# A nanobody interface with a bacterial DUF1488 protein

The target is a bacterial protein containing a DUF1488 domain. Its site combines a helical face, bearing both charged and nonpolar side chains, with neighboring loops and strands.

Target sequence: MALNFPNPSRSFDAARNGVRFTGHDGLFEVSFLVEAAALAKSESGRPDDPGMDTLDADERREAGALSAFDRQRRSVQDVAREAYSNARHASYVLVSSDFR

The binder is a nanobody of 125 residues, with binding loops CDR1, CDR2 and CDR3.

Starting sequence: QVQLQESGGGLVQAGGSLRLSCAASGRIRRIDWMGWYRQAPGKEREFVATIYFSGSTDYADSVKGRFTISRDNAKNTVYLQMNSLKPEDTAVYYCAAQELSGSRVTGGLGENAYWGQGTQVTVSS

The predicted pose of the binder on its target:
Amino acid sequence: MALNFPNPSRSFDAARNGVRFTGHDGLFEVSFLVEAAALAKSESGRPDDPGMDTLDADERREAGALSAFDRQRRSVQDVAREAYSNARHASYVLVSSDFR
Amino acid sequence: QVQLQESGGGLVQAGGSLRLSCAASGRIRRIDWMGWYRQAPGKEREFVATIYFSGSTDYADSVKGRFTISRDNAKNTVYLQMNSLKPEDTAVYYCAAQELSGSRVTGGLGENAYWGQGTQVTVSS
Repeated sequence: MALNFPNPSRSFDAARNGVRFTGHDGLFEVSFLVEAAALAKSESGRPDDPGMDTLDADERREAGALSAFDRQRRSVQDVAREAYSNARHASYVLVSSDFR
Repeated sequence: QVQLQESGGGLVQAGGSLRLSCAASGRIRRIDWMGWYRQAPGKEREFVATIYFSGSTDYADSVKGRFTISRDNAKNTVYLQMNSLKPEDTAVYYCAAQELSGSRVTGGLGENAYWGQGTQVTVSS
């Protein structure tokens, strides 16, 4: 079976500074965390999203990471599929070196 | 603390269109995302469409190209334009939204979200 992402849900993990999301291999749920640093690799020089100046520091960090995830969702899912195909685990951490 | 009010549901013939609206009210910090789910009788609630703080959108494969989500930030309102409706689109449509947590650990979509009461969409053949 292939890893699919029918639920677009994601959340910010402040302690780990990353974005959590899940995939499914049939009925099996597979957990992922992508580090914010991995997402930041391709965000350099990008202008802020509208409304970022209305947020406090914690909200800006969260919104920034989630927005980066949302823009890169397809790429992140491809990296997640590769990690899952290389070794079967219940959970994964995707780091900067996992991205080209 | 956040209330969601859907409107725009109804009965329409196959091939027709409807536009759903969902207005958020109450004490609102910042909305991370607002979107739509639907539930047909005897089926699990399924994702339809969402729009994120960034303006990015996502759609279920079954509605891509037919449904369009949009928003009016000044009104904290999202819209779902549903075109080329099919009998298979018949369901109760629920608006859902989630606020930014301020860097707190949160659950996934739907776990800590606000939900509306739902609006019935019926597509006759």

Numbering runs sequentially along each chain and follows no antibody scheme. Every effect described rests on a computed assessment of a predicted interface, so neither structures nor outcomes are measured. Each round compares one replacement in the binder with the parent sequence, the best design up to that point.

## The helical face and target R10

In round 1, L100K appears to impair predicted binding severely. In the parent sequence, CDR3 residue L100 rests against target L55, E62 and A63, whereas the lysine variant cannot be placed reliably. Despite the nearby glutamate, this spot probably suits a nonpolar side chain better than a charge that must shed water. L100 stays.

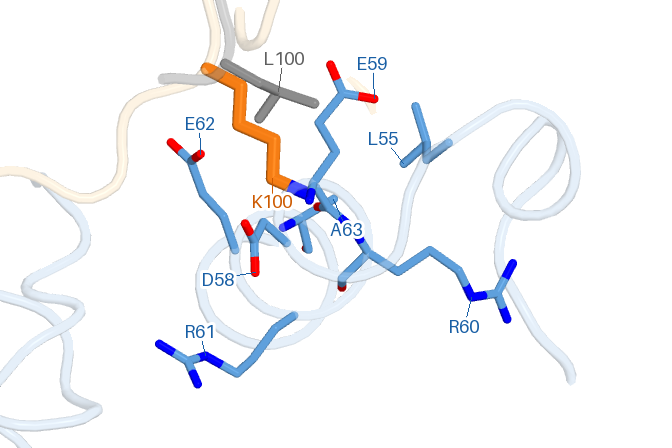
L100K is laid onto the parent pose near target L55, E62 and A63, with the old side chain gray, the new one orange and target residues blue. The close-ups each come from a single predicted structure, whose polar contacts are dashed; a bond that most other predictions lack is treated as absent in the text.

For the R30Y variant of round 2, modelled binding probably deteriorates. Binder R30 in CDR1 hydrogen-bonds to target T54 and lies against L55. Tyrosine leaves the pose uncertain, perhaps because a rigid, neutral ring fits this acidic neighborhood less well than flexible, positive arginine. R30 is retained.

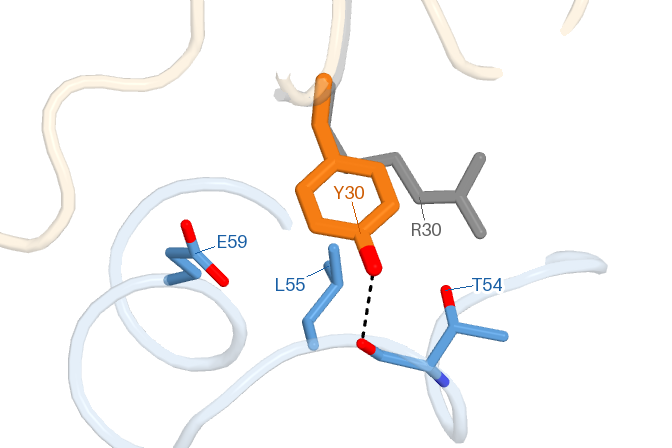
R30Y is shown with target T54, L55 and E59.

Round 3 examines Y52W, and the predicted result is a large gain over the parent sequence. Binder Y52 in CDR2 touches target R10 and D70 and hydrogen-bonds to R73. Tryptophan gives up that bond but spreads across P8, R10, D70 and R73, suggesting that broad packing is worth more here. W52 is carried forward.

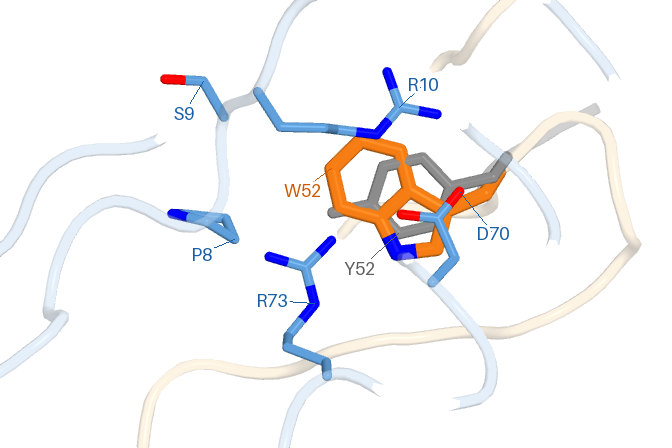
Y52W is shown with target P8, R10, D70 and R73.

Introducing D32V in round 4 sharply decreases predicted affinity. Binder D32 in CDR1 forms a salt bridge with target R10. Valine cannot pair with that charge, which may be why no dependable complex emerges. D32 stays.

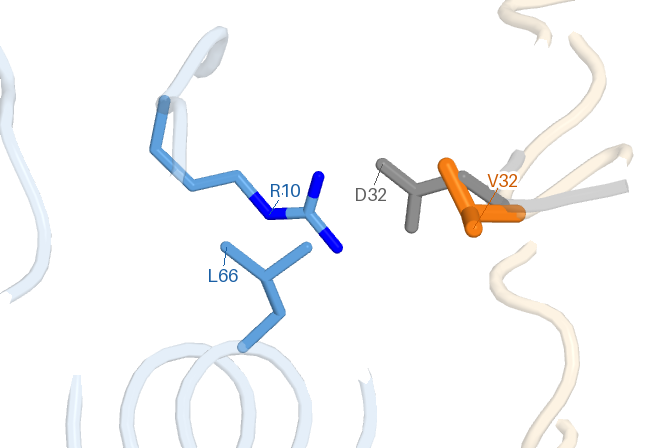
D32V is laid onto the parent pose beside target R10 and L66.

What D32L produces in round 5 is much weaker computed binding. Leucine is closer to aspartate in shape, but it too offers target R10 no countercharge, and the pose is again unresolved. The missing acid is the likely common cause, and the parent sequence stands.

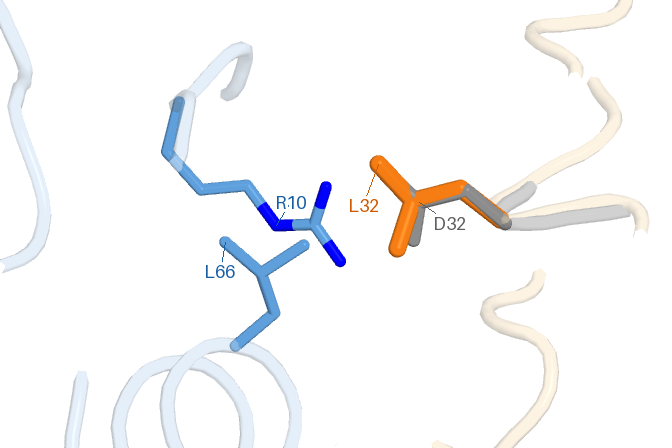
D32L is overlaid on the parent pose beside target R10 and L66.

## The loop around target S9 and the interface rim

In round 6, G110L appears to improve predicted binding. The CDR3 glycine has no lasting contact with the target, while leucine leans on target S9. Binder framework residue Y37 also gains hydrogen bonds to target N7 and S9. These additions seem to outweigh two other shifts: binder S54 loses its packing against target S67, and binder D32 comes near the like charge of target E62. L110 joins W52 in the parent sequence.

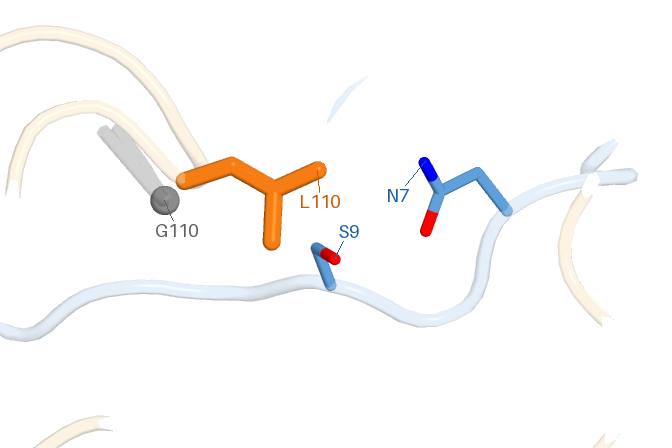
G110L is shown with target N7 and S9.

For the W52Y variant of round 7, modelled binding probably worsens. Tyrosine restores the hydrogen bond to target R73 but loses the packing against P8 and R73, while binder F53 trades target A63 for G51. The broader ring thus seems preferable with L110 present too, and W52 remains.

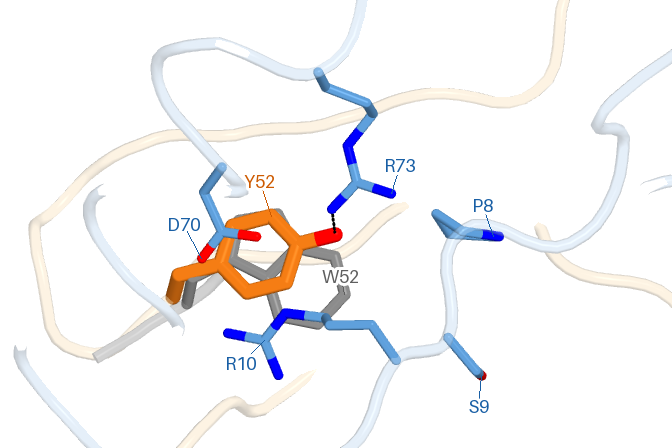
W52Y is shown with target P8, R10, D70 and R73.

Round 8 examines S54A, and the predicted result is near parity with the parent sequence. Binder S54 only grazes target D49, S67 and R71. Alanine settles against D49, and binder L109 picks up target R20, without a clear benefit. The serine hydroxyl seems dispensable, but the replacement is not adopted.

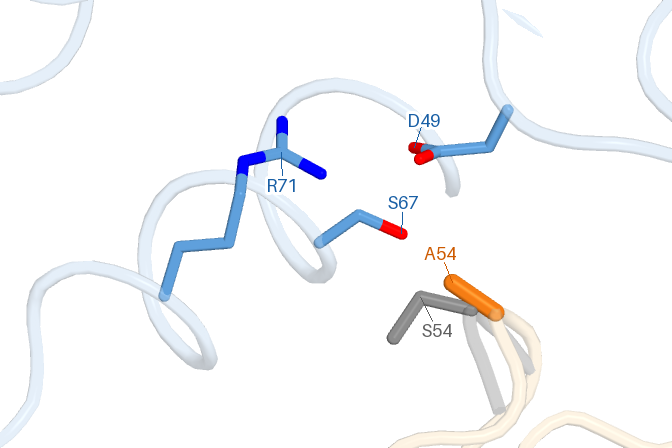
S54A is shown with target D49, S67 and R71.

Introducing T106S in round 9 leaves predicted affinity essentially unchanged. Binder T106 in CDR3 brushes target S11 and F12, and serine makes no consistent contact. Elsewhere, binder S101 loses a hydrogen bond to target E62 while binder D32 no longer sits near that acid, changes that may offset each other. T106 is kept.

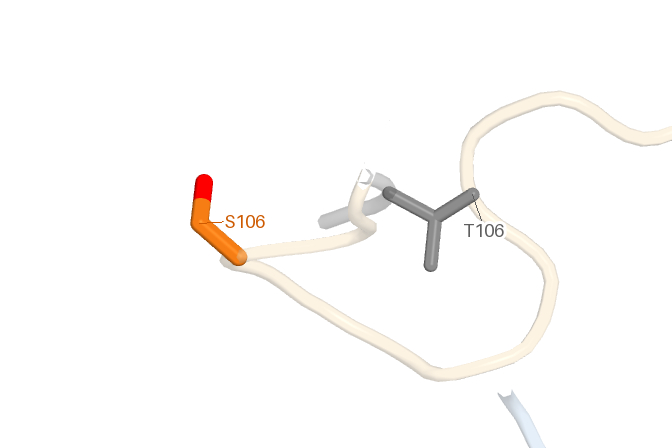
T106S is shown with the old binder laid onto the new pose and no target residue close enough to draw.

## Target arginines R73 and R10

What D58V produces in round 10 is weaker computed binding. Binder D58 in CDR2 touches target P8 and forms a salt bridge with R73. Valine preserves only the P8 contact, so the lost charge pair is the likely cost, even though binder D32 no longer lies near target E62. The aspartate stays.

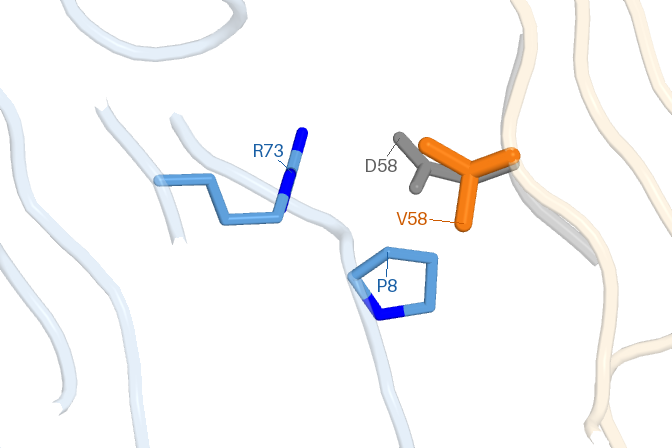
Binder replacement D58V is shown with target P8 and R73.

In round 11, D32T appears to impair predicted binding greatly. Threonine still reaches target R10, but through a hydrogen bond in place of the salt bridge. Binder R30 also loses target T54 and L55, and binder F53 loses A63, although binder L100 gains E59. Polarity alone seems an inadequate substitute for charge, and D32 is retained.

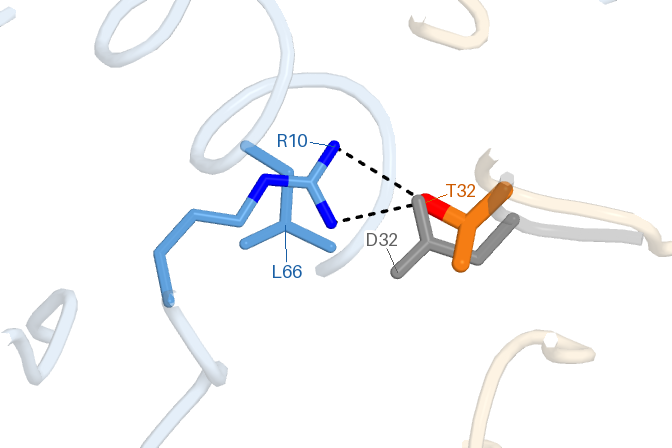
D32T is shown with target R10 and L66.

For the W52D variant of round 12, modelled binding probably deteriorates steeply. Tryptophan covers target P8, R10, D70 and R73, while the aspartate variant has no trustworthy placement. The arginines might seem to invite an acid, but aspartate removes the broad ring and may be repelled by D70. W52 stays.

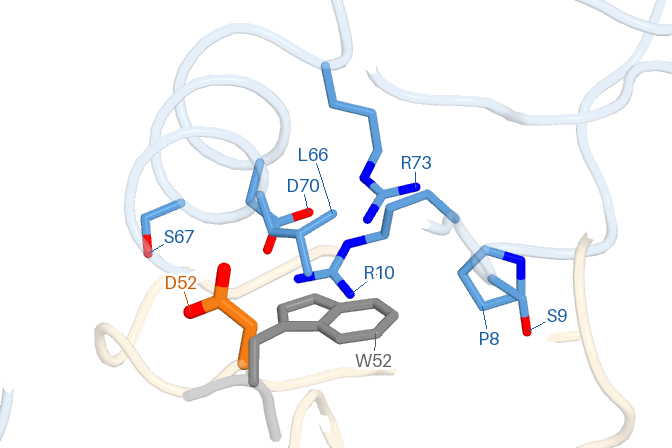
W52D is shown with target P8, R10, L66, D70 and R73.

## The CDR2 and CDR3 flanks

Round 13 examines S56I, and the predicted result is a gain over the parent sequence. Binder S56 hardly reaches target D70, whereas isoleucine lies against both D70 and R71. Charged residues have hydrocarbon segments too, and these plausibly provide the packing surface. I56 is carried forward with W52 and L110.

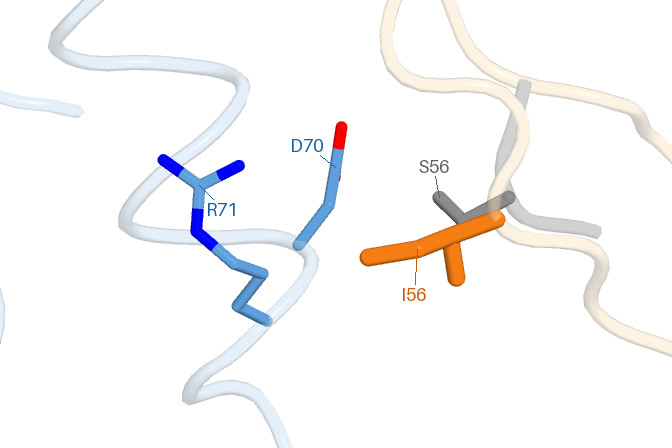
S56I is shown with target D70 and R71.

Introducing R104F in round 14 greatly decreases predicted affinity. Binder R104 in CDR3 has no persistent target partner, yet with phenylalanine the whole pose becomes uncertain. The contacts do not explain this result. R104 is kept.

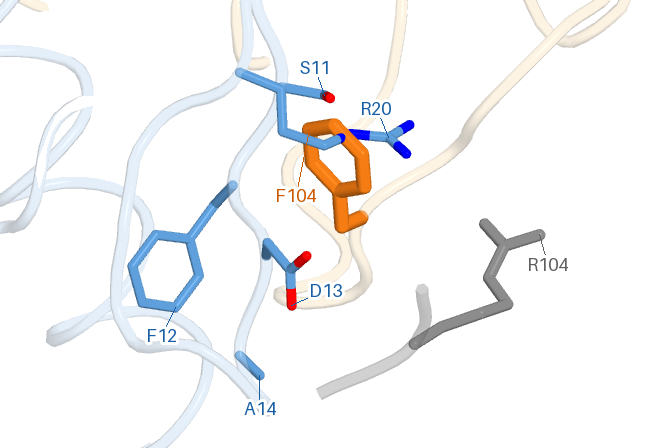
R104F is laid onto the parent pose near target S11, F12, D13, A14 and R20.

What D58E produces in round 15 is practically unaltered computed binding. The longer glutamate keeps the salt bridge to target R73, adds another to R74, and rests against P8 and R73. Taken with the valine result, this suggests that an acid matters here and extra reach adds little. Binder D58 remains.

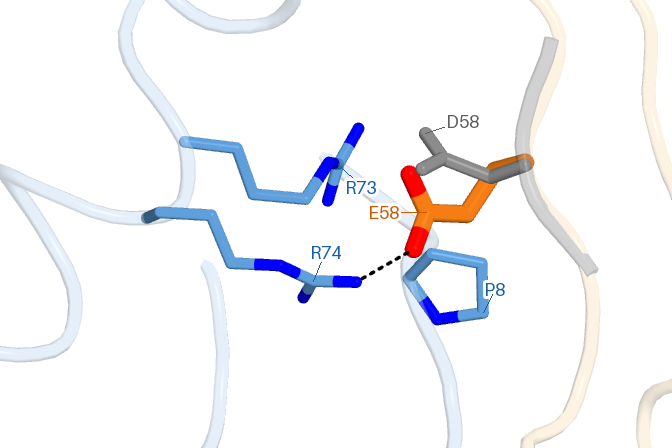
Binder replacement D58E is shown with target P8, R73 and R74.

In round 16, D32A appears to impair predicted binding severely. Alanine cannot make the salt bridge to target R10, and no convincing arrangement is found. Since such a small residue also fares badly, lost charge explains the results at this position better than crowding does. D32 stays.

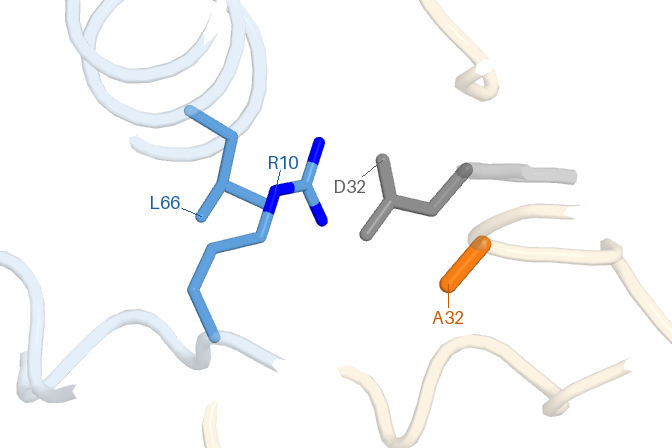
D32A is shown with target R10 and L66.

For the S54W variant of round 17, modelled binding probably falls a long way. Serine makes only glancing contact with target D49, S67 and R71, and tryptophan leaves the complex poorly defined. Because alanine is tolerated, the likely problem is too little room for a large ring. S54 is retained.

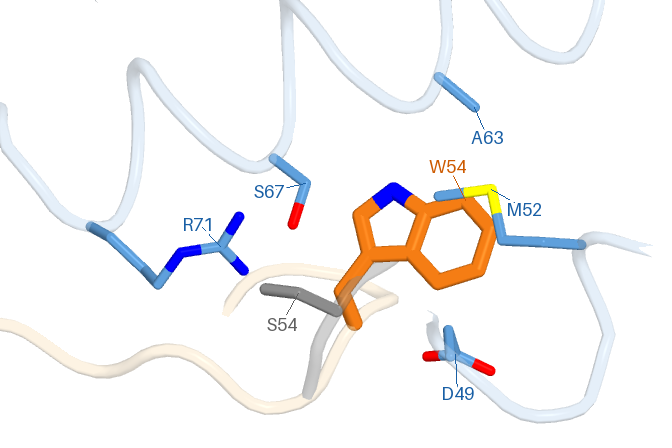
S54W is shown with target D49, M52, A63, S67 and R71.

## The interface as a whole

The best design of the series carries Y52W, S56I and G110L. Its interface is modelled with confidence, and it is predicted to bind far better than the starting sequence.

Final sequence: QVQLQESGGGLVQAGGSLRLSCAASGRIRRIDWMGWYRQAPGKEREFVATIWFSGITDYADSVKGRFTISRDNAKNTVYLQMNSLKPEDTAVYYCAAQELSGSRVTGGLLENAYWGQGTQVTVSS

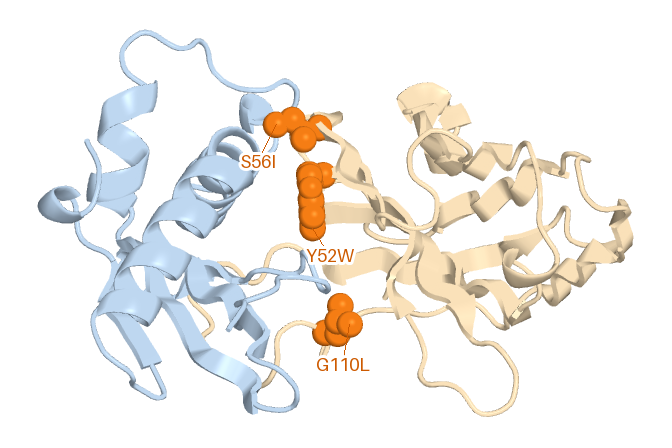
The final complex is shown with the target pale blue, the binder pale orange, and the side chains from Y52W, S56I and G110L as orange spheres.

The predictions favor acids opposite the target's arginines: aspartate at binder position 32 for R10, and aspartate or glutamate at binder position 58 for R73. They also favor a broad aromatic ring at binder position 52, spanning target P8, R10, D70 and R73. Aliphatic side chains suit the surrounding surface, with binder I56 against target D70 and R71, binder L100 against target L55, E62 and A63, and binder L110 against target S9. Arginine is preferred to tyrosine at binder position 30, where it pairs with target E59 in the final model.

On the binder, the predictions argue against neutral residues at 32, valine at 58, aspartate at 52, lysine at 100 and a bulky ring at 54. They also favor leaving R104 in place, even though it has no steady partner on the target.